What a nanobody needs to bind an ABM domain-containing protein

The target is an ABM domain-containing protein from Actinomycetota: MMATQVVRHFSSAVDPSDVDRVRRLFLEDVRPAFAGLPGCLGIELLINVTSNAGGLVDGMAMSRWESREAMDDALASRGVQEALVRITQFLRQEPVTRTFEVTA

The starting nanobody, numbered sequentially along its chain: EVQLQESGGGLVQAGGSLRLSCAASGSSISKYDMGWYRQAPGKQREVVAVILKDDTTLYVDSVKGRFTISRDNAKNTVYLQMNSLKPEDTAVYYCNVNRGFDTEASEWGKGTLVTVSS

Modelled complex:
């Protein structure tokens, strides 16, 4: 069986003074909550290094999954929800999420 | 598609309590993780509390121990009991479906204003 892999982008922005704290929360809480889940191929925290607007630092959590179903199950899990509640307290923009199929 | 209506806000003194209600129609809330959110003047909307389909509850640190999210699937209603209110809790409160903090299909209602005076 070959399920189509998917990539999820979760984009937002934080105060510059919170960047280090957000990075630590990602490494200590977010990544571990994702890494043990079925079908999770990884998650990375990305920071925009070319341009930031409005006095905030733009960033994105990018995750890759064996299938759409695996991603949906993981996002509903208690561990991921707990980690997300902790990280989202620092977001200063409404998060934008998009999900992509890997086709090439 | 679920339609949501918030109510129960008002003016309350610091230390007081309020109970917010979120009445749903069009679909059963038992099918969804649900959340309460708030937006203070000049700030972005933030999550306050989440209740998962299995009734697990999650809270942001600033409200933990003071607020309680609950739901009554038979009445198709989600509640937020707010105790020991502080002026910092002043905001418009919204309920919505929580899809792992996914905003791709999120629509927001008018919310219900909570004002906490000192």
């Amino acid at each position: 069986m070959m399920a189509t892999q998917v990539v999820r982008h979760f984009s937002s922005a934080v105060d510059p003074s919170d960047v280090d704290r957000v990075r630590r929360l990602f490494l200590e809480d977010v990544r571990p909550a994702f890494a043990g889940l079925p079908g999770c191929l990884g998650i990375e925290l990305l920071i925009n290094v070319t341009s930031n607007a409005g006095g905030l630092v733009d960033g994105m959590a990018m995750s890759r999954w064996e299938s759409r179903e695996a991603m949906d199950d993981a996002l509903a899990s208690r561990g991921v929800q707990e980690a997300l509640v902790r990280i989202t307290q620092f977001l200063r923009q409404e998060p934008v999420t998009r999900t992509f199929e890997v086709t090439a | 598609e679920v339609q949501l209506q918030e109510s129960g806000g008002g003016l309350v003194q610091a230390g007081g309590s309020l109970r917010l209600s979120c009445a749903a129609s069009g679909s059963s809330i038992s099918k969804y993780d649900m959340g309460w959110y708030r937006q203070a003047p000049g700030k972005q909307r933030e999550v306050v509390a989440v209740i998962l389909k299995d009734d697990t509850t999650l809270y942001v640190d600033s409200v933990k121990g003071r607020f309680t999210i609950s739901r009554d699937n038979a009445k198709n209603t989600v509640y937020l009991q707010m105790n020991s209110l502080k002026p910092e809790d002043t905001a418009v409160y919204y309920c919505n479906v929580n899809r792992g903090f996914d905003t791709e299909a999120s629509e927001w209602g008018k919310g219900t204003l909570v004002t906490v005076s000192s």

Every structure and binding effect described here is a computed prediction, not a measurement.

1. How does the Leu58Asn/Phe101Met/Glu104Tyr variant fare against the target compared with the starting design? Result: It is predicted to fare worse. The binder's Leu58 originally rests against target Gln81, Glu82 and Val85, and its Phe101 against Leu84, Val85 and Thr88, while Glu104 has no steady partner. The variant cannot be placed reliably. Weakening two hydrophobic contacts with one helix is a plausible cause.

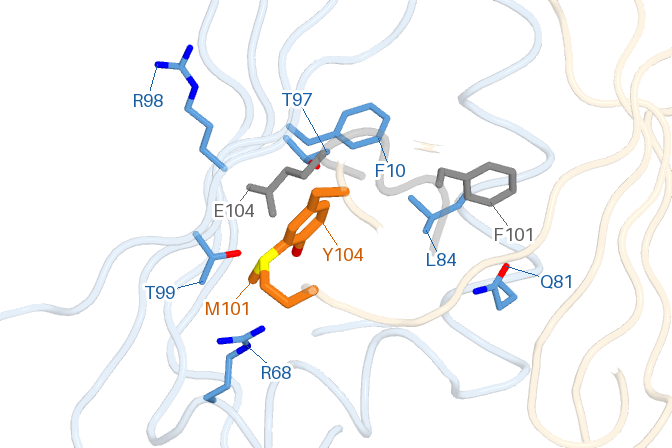
Phe101Met and Glu104Tyr, overlaid on the earlier pose near target Leu84, Thr97 and Arg98, with old side chains gray, new ones orange and target residues blue. Each close-up shows one of several predicted models, with close polar atoms joined by dashes; the text counts only contacts that most of the models share.

2. Where does Phe101Val land relative to the working design, which is still the starting sequence? Result: Below it, by prediction. This swap alone leaves the binding position uncertain. Valine is hydrophobic too, but probably too short to cover target Leu84, Val85 and Thr88 as the ring does.

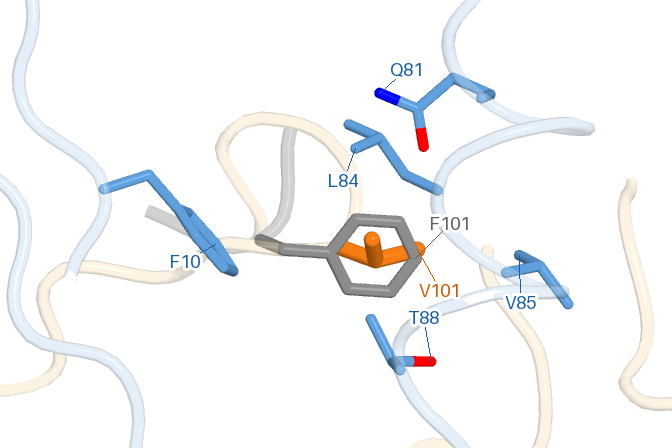
Phe101Val with target Phe10, Leu84, Val85 and Thr88.

3. Does Thr56His/Asn98Leu/Asp102Thr leave the nanobody binding better or worse? Result: Worse, in the model. The binder's Thr56 touches target Arg78, while Asn98 and Asp102 hydrogen-bond to target Gln81 and Thr97. No dependable complex emerges after the swaps. Leucine's side chain cannot hydrogen-bond, which may matter, but any of the three could be responsible.

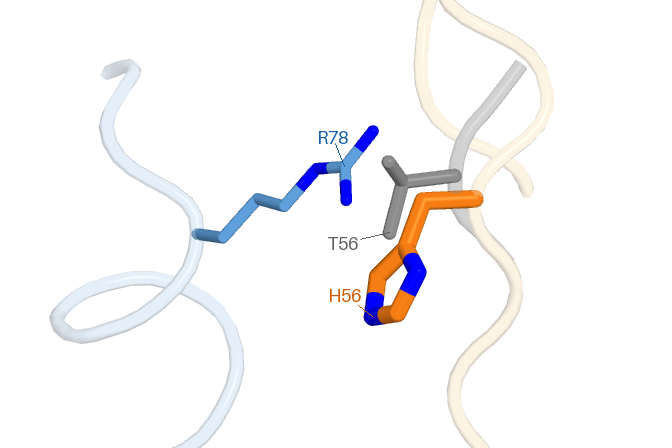
Thr56His beside target Arg78.

4. Does the Thr103Tyr variant gain or lose affinity? Result: It gains a great deal of predicted affinity. Thr103 offers a backbone hydrogen bond to target Thr97; Tyr103 instead lies against target Glu94 and Pro95. The binder's framework also engages further: Gln44 bonds to the backbone of target Leu91 and touches Glu94, and Arg45 makes a backbone hydrogen bond with Glu94. Aromatic rings suit proline's nonpolar face, and this one seems to settle the binder against the whole loop. The variant becomes the working design.

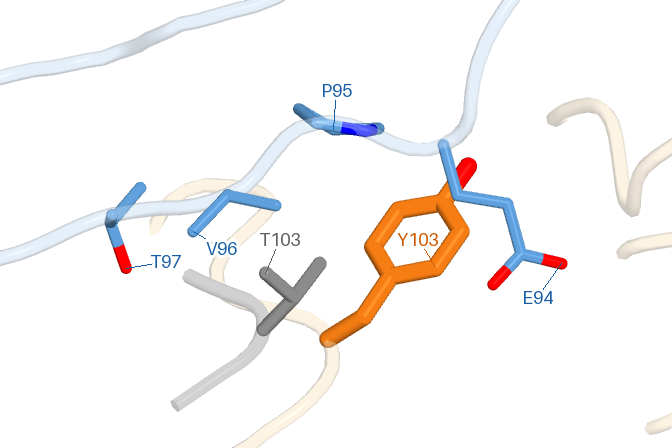
Thr103Tyr with target Glu94, Pro95, Val96 and Thr97.

5. How does Asp54Gln/Leu58Gln/Tyr103Phe compare with the working design? Result: It is expected to fare far worse. Beforehand, the binder's Asp54 only grazes target Arg78, Leu58 covers the helix around Val85, and Tyr103 meets Glu94 and Pro95. Afterwards, no trustworthy arrangement is found. Position 58 again turns polar, making it a suspect, though not an isolated one.

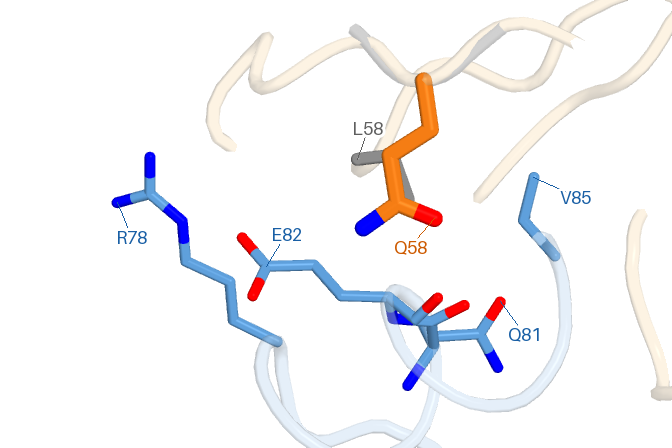
Leu58Gln, overlaid on the earlier pose, with target Gln81, Glu82 and Val85.

6. Where does the Asp54Ser/Gly100Tyr/Tyr103Trp variant land? Result: Its predicted binding falls below the working design's. Ser54 loses the faint touch on target Arg78. Tyr100 keeps glycine's backbone bond to target Arg8 and adds contact with Phe10 and Thr88. Trp103 leaves target Glu94 and Pro95 for Arg68 and Thr99, and the binder's Gln44 and Arg45 lose contacts with Glu94. Extra contacts from binder Asp61 and Phe101 apparently cannot repay the looser hold on that loop.

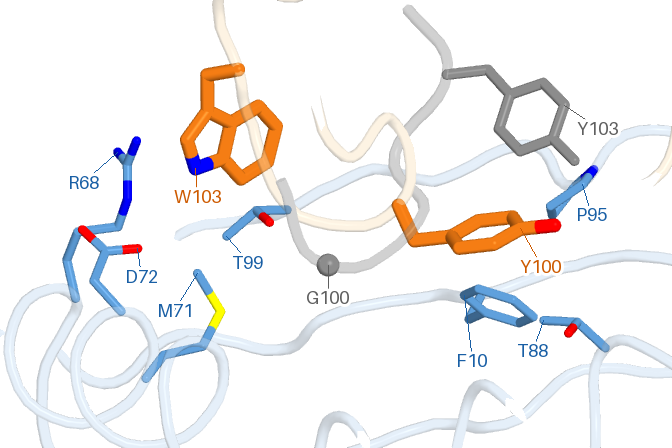
Gly100Tyr and Tyr103Trp with target Phe10, Arg68, Thr88, Pro95 and Thr99.

7. Is binding better or worse with Asp33Glu/Tyr103Phe/Glu104Asn? Result: Better, as modelled. The longer Glu33 rests against target Ala76, which Asp33 only brushes. Phe103 keeps the contacts with target Glu94 and Pro95, so tyrosine's hydroxyl looks dispensable. Asn104 gives up a salt bridge to target Arg98 for light contact with Val96 and Thr97. These mixed changes do not clearly explain the gain, but all three swaps enter the working design.

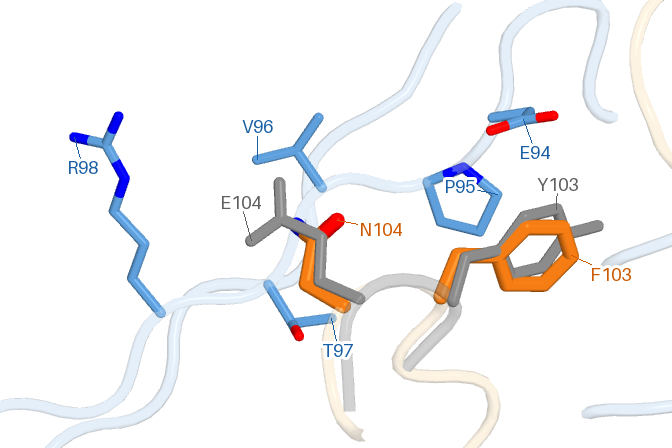
Tyr103Phe and Glu104Asn with target Glu94, Pro95, Val96, Thr97 and Arg98.

8. Does Lys31Ser gain or lose affinity for the target? Result: Neither; predicted affinity is about the same. Both side chains at this CDR1 position lack a lasting target contact, so the charge probably contributes little. The working design keeps Lys31.

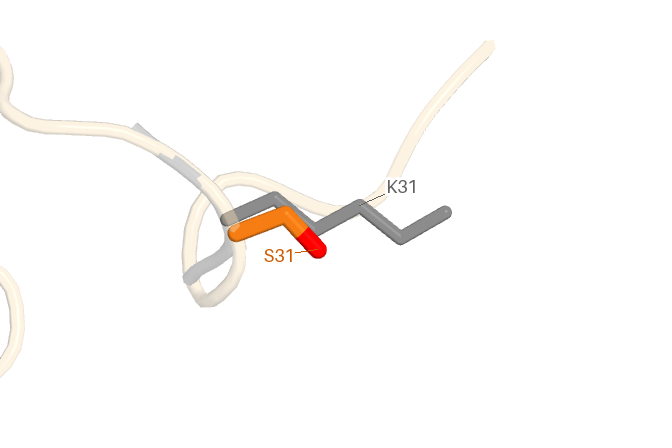
Lys31Ser, with no target residue close enough to draw.

9. How does the Asp102Tyr variant fare? Result: Far worse, according to the prediction. The binder's Asp102 nestles against target Thr97 and hydrogen-bonds to it, whereas Tyr102 merely skims Thr97 and Arg8. Two backbone bonds also disappear, from binder Gly100 to target Arg8 and from binder Arg45 to target Glu94. A compact carboxylate seems to position CDR3 against these strands in a way that a bulky ring cannot.

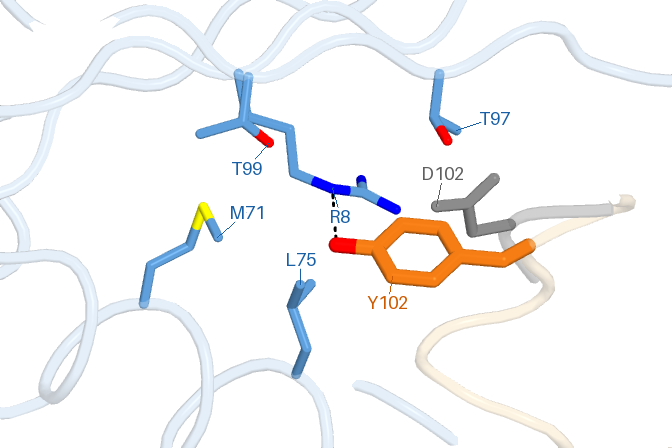
Asp102Tyr with target Arg8, Met71, Leu75, Thr97 and Thr99.

10. Where does Glu33Phe/Arg99Glu/Asp102Phe stand relative to the working design? Result: Far below it in computed binding. Phe33 adds target Gln81 to the Ala76 contact, and Glu99 loses arginine's slight touch on target Arg8. Phe102 makes only glancing contact with target Thr97, without the hydrogen bond, and binder Gly100 again loses its bond to Arg8. The resemblance to Asp102Tyr points toward position 102.

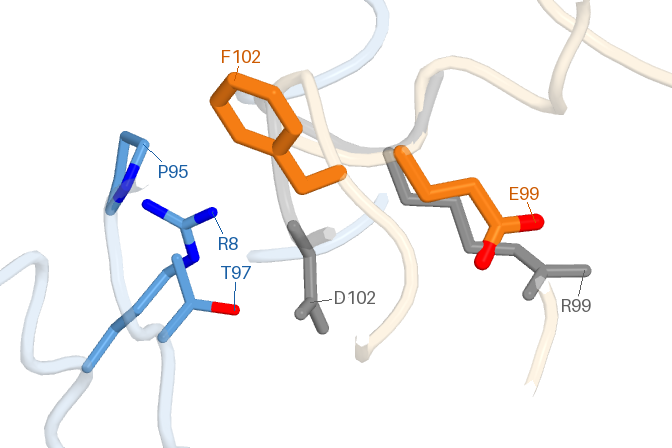
Asp102Phe and Arg99Glu with target Arg8, Pro95 and Thr97.

11. With Asp55Gly, does the nanobody hold the target more or less tightly? Result: Neither; modelled binding looks about equal. This CDR2 position has no consistent target partner before or after, so removing its side chain costs no contact. Asp55 stays.

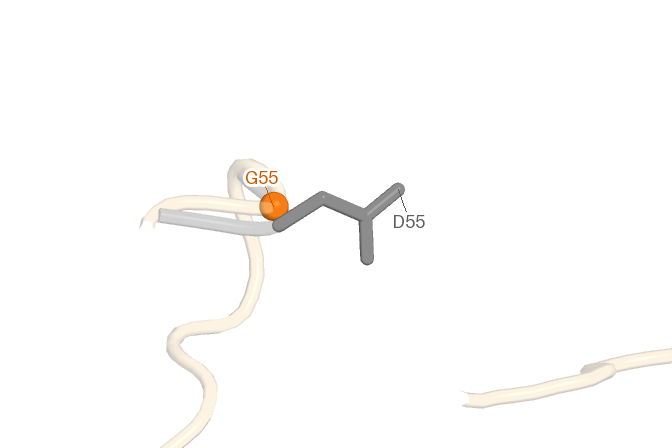
Asp55Gly, with no target residue near enough to show.

12. Does the Tyr59Leu/Asp102Asn/Phe103Arg variant gain or lose affinity? Result: It is predicted to lose heavily. The binder's Tyr59 only brushes target Val85, but Asp102 holds Thr97 and Phe103 covers Glu94 and Pro95. The variant has no well-defined placement. Arginine might seem a natural partner for Glu94, yet any such benefit evidently fails to offset the combined changes, including the loss of a ring and a carboxylate.

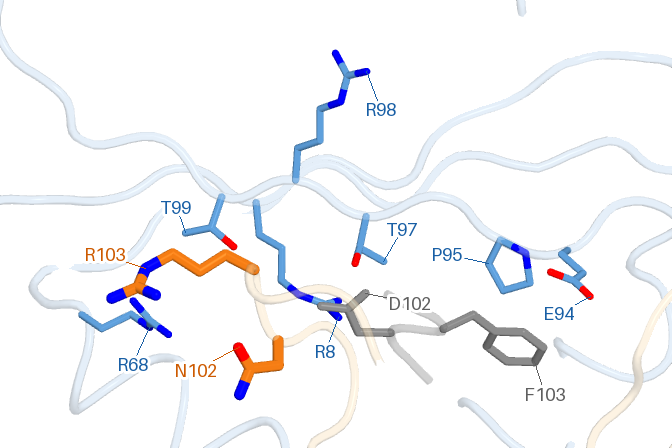
Phe103Arg and Asp102Asn, overlaid on the earlier pose, with target Arg8, Glu94, Pro95 and Thr97.

13. How does Leu52Ile/Gly100Gln/Phe103Lys fare against the target? Result: It is computed to fare much worse than the working design. The swaps alter binder contacts with target Arg78 and Gln81 (Leu52), Arg8 (Gly100), and Glu94 and Pro95 (Phe103), and the resulting complex is too uncertain to read. Lysine is probably a poor substitute for a flat ring against proline, although the other swaps may contribute.

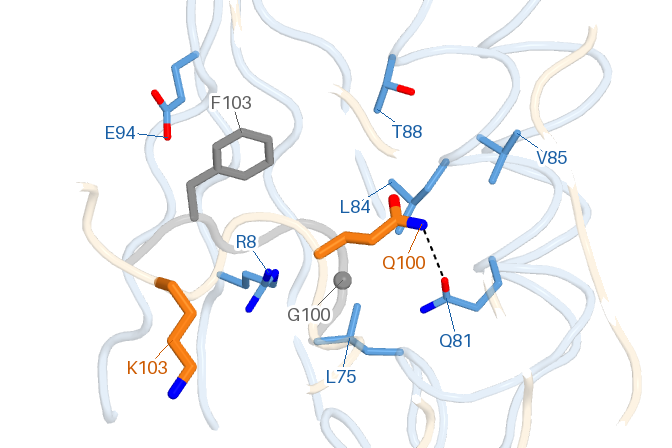
Gly100Gln and Phe103Lys with target Arg8, Leu84, Thr88 and Glu94.

14. Where does the Glu33Leu/Leu52Ile/Leu58Trp variant land? Result: Far below the working design, the model suggests. All three binder positions face the target's helical surface: Glu33 at Ala76, Leu52 at Arg78 and Gln81, and Leu58 at Gln81, Glu82 and Val85. Their replacements yield no convincing fit. All are hydrophobic, so shape may be the difficulty, with tryptophan perhaps crowding the helix.

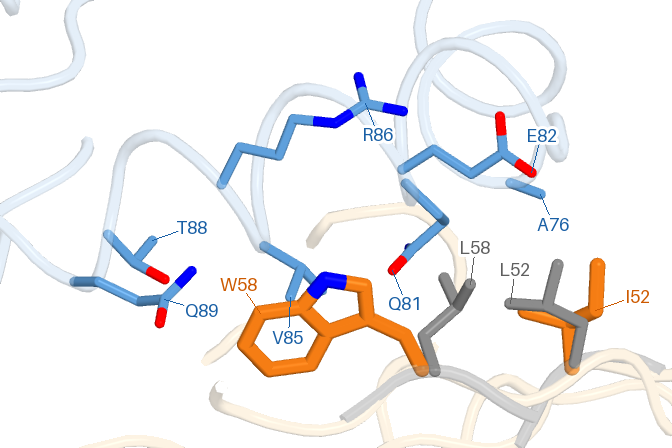
Leu58Trp and Leu52Ile, overlaid on the earlier pose, with target Ala76, Gln81, Glu82 and Val85.

15. Does the Arg99Thr/Asp102Asn/Phe103Trp variant bind the target more or less strongly than the working design? Result: Much less strongly, by prediction. The binder's Arg99 has only marginal contact with target Arg8, while Asp102 and Phe103 engage Thr97 and the Glu94–Pro95 stretch. The new contacts cannot be assigned with confidence. Asparagine removes the charge at 102, and tryptophan has already strayed from Pro95 in variant 6; either could matter.

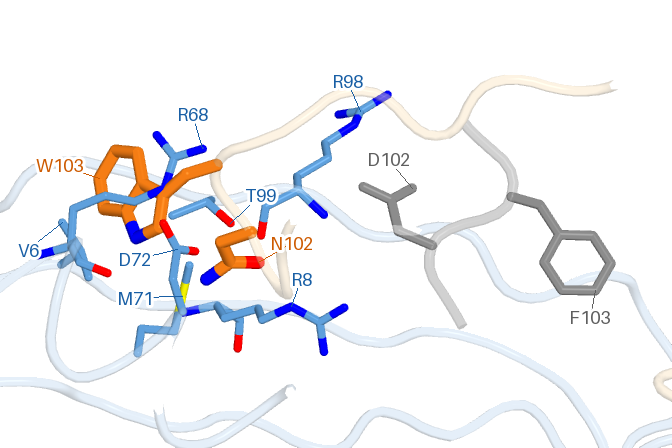
Phe103Trp and Asp102Asn, overlaid on the earlier pose, with target Arg8, Arg68, Met71 and Thr99.

16. Does Gly100His gain or lose affinity? Result: It loses predicted affinity. His100 preserves the backbone bond to target Arg8 and adds contacts with Leu75 and Ala76, but binder Arg45 loses its backbone bond to target Glu94. A side chain here may shift the binder enough to weaken a distant part of the interface.

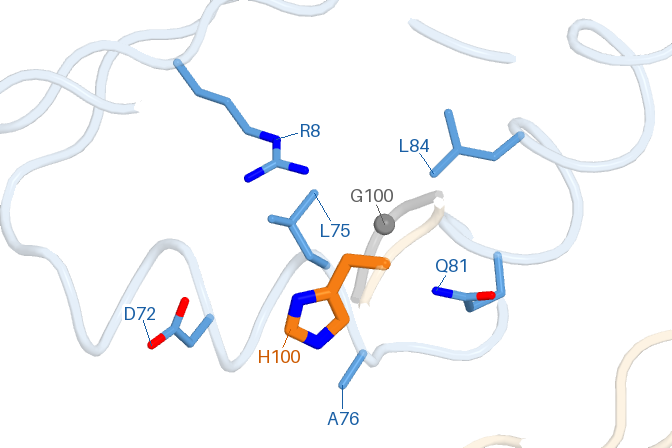
Gly100His with target Arg8, Leu75, Ala76 and Gln81.

17. How does Leu52Phe/Gly100Ala/Phe101Asn compare with the working design? Result: It is expected to fare far worse. The binder's Leu52 meets target Arg78 and Gln81, Gly100 bonds to Arg8, and Phe101 covers Leu84, Val85 and Thr88. With the swaps, the binder finds no credible position. Small, polar asparagine seems ill suited to that largely nonpolar patch, consistent with the loss from Phe101Val alone.

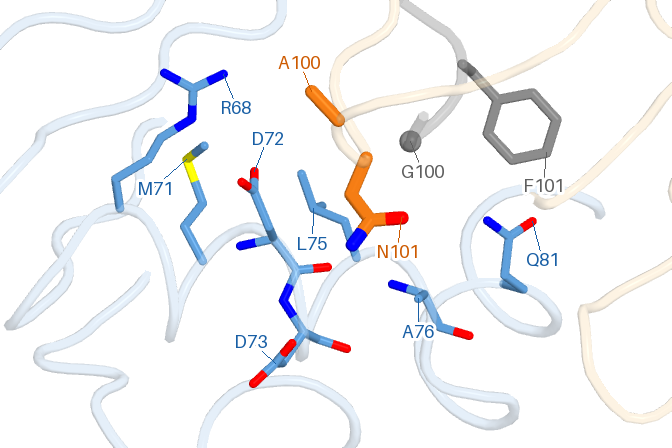
Phe101Asn and Gly100Ala, overlaid on the earlier pose, with target Met71, Leu75, Ala76 and Gln81.

18. Where does Glu33Ile/Leu58Val/Gly100Leu land? Result: Below the working design in predicted binding. Ile33 and Val58 keep their predecessors' partners, and Leu100 retains the bond to target Arg8 while reaching Thr88. Binder Val47 and Phe101 gain contacts with target Val85 and Gln81. However, binder Arg45 loses its backbone bond, salt bridge and close fit with target Glu94. That echoes Gly100His and suggests bulk at 100 is again the problem.

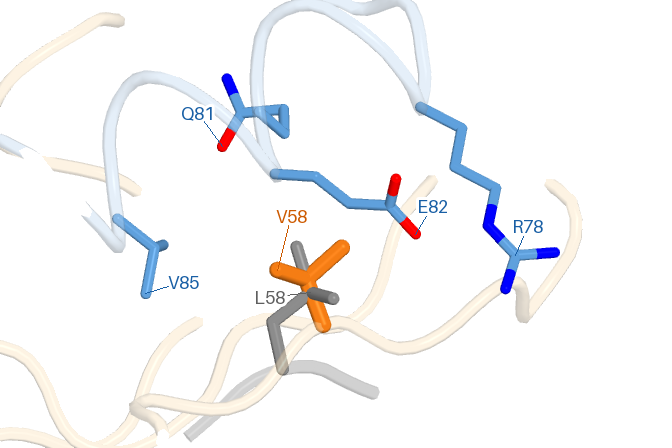
Leu58Val with target Arg78, Gln81, Glu82 and Val85.

19. Does Glu33Asn/Thr57Pro/Leu58Ile leave the nanobody binding better or worse? Result: Better, as computed. Where Glu33 simply touches target Ala76, Asn33 hydrogen-bonds to its backbone, something an amide donor can do with a carbonyl. Ile58 keeps target Gln81, Glu82 and Val85. Pro57, like threonine, has no steady contact, though it may stiffen CDR2. Elsewhere, binder Asp102 gains a salt bridge to target Arg8, and Asn104 settles against Val96 and bonds to Thr97. No single swap can claim the gain, and all three are kept.

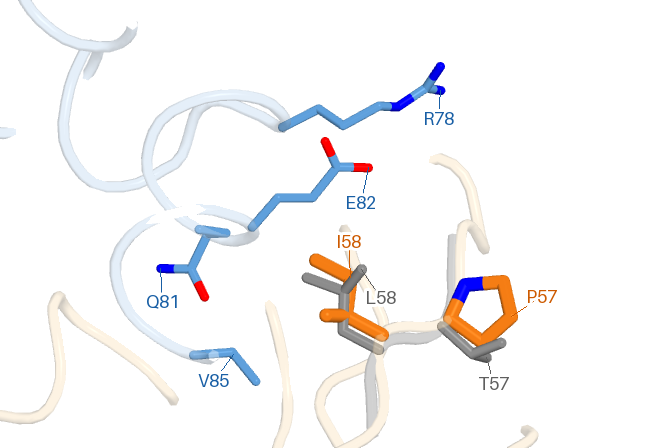
Leu58Ile and Thr57Pro with target Arg78, Gln81, Glu82 and Val85.

Variant 19 is the best design overall. It carries Asp33Asn/Thr57Pro/Leu58Ile/Thr103Phe/Glu104Asn relative to the start and is predicted to bind far better, with a confidently modelled interface.

Its sequence is: EVQLQESGGGLVQAGGSLRLSCAASGSSISKYNMGWYRQAPGKQREVVAVILKDDTPIYVDSVKGRFTISRDNAKNTVYLQMNSLKPEDTAVYYCNVNRGFDFNASEWGKGTLVTVSS

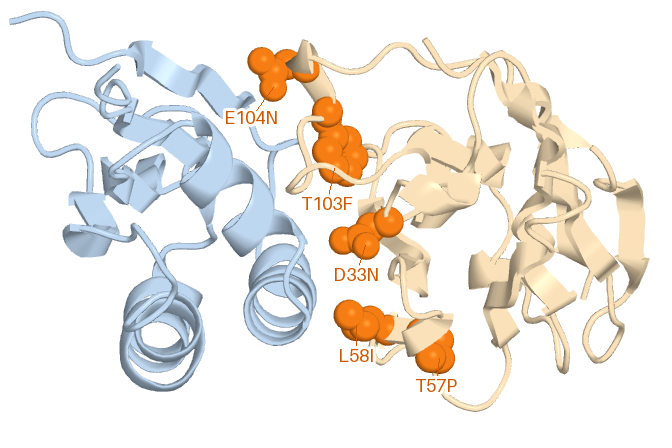
The final complex, with the target pale blue, the binder pale orange and the side chains that differ from the start as orange spheres.

So what does this target want? Along its helical face, the predictions favor the binder's Phe101 against target Leu84, Val85 and Thr88, and a medium aliphatic residue, leucine or isoleucine, at binder position 58. Binder Leu52 and Thr56 meet target Arg78, while Asn33 and Asn98 supply hydrogen bonds to Ala76 and Gln81.

At the target's strands and adjoining loop, the predictions favor glycine at binder position 100, aspartate at 102 to engage Arg8 and Thr97, and phenylalanine or tyrosine at 103 against Glu94 and Pro95, with Asn104 bonding alongside. The framework takes part too: binder Gln44 and Arg45 hold the target's Leu91–Glu94 loop, and Val60 and Asp61 meet its Gln89. Binder positions 31 and 55 appear to matter little.

The clearest things to avoid, on these predictions, are bulk at binder position 100, a small side chain at 101 and a ring at 102. Polar or oversized residues at 58, and tryptophan or a positive charge at 103, also look unfavorable, though they appear only alongside other swaps. Above all, the predictions disfavor new contacts that come at the cost of the hold on target Glu94.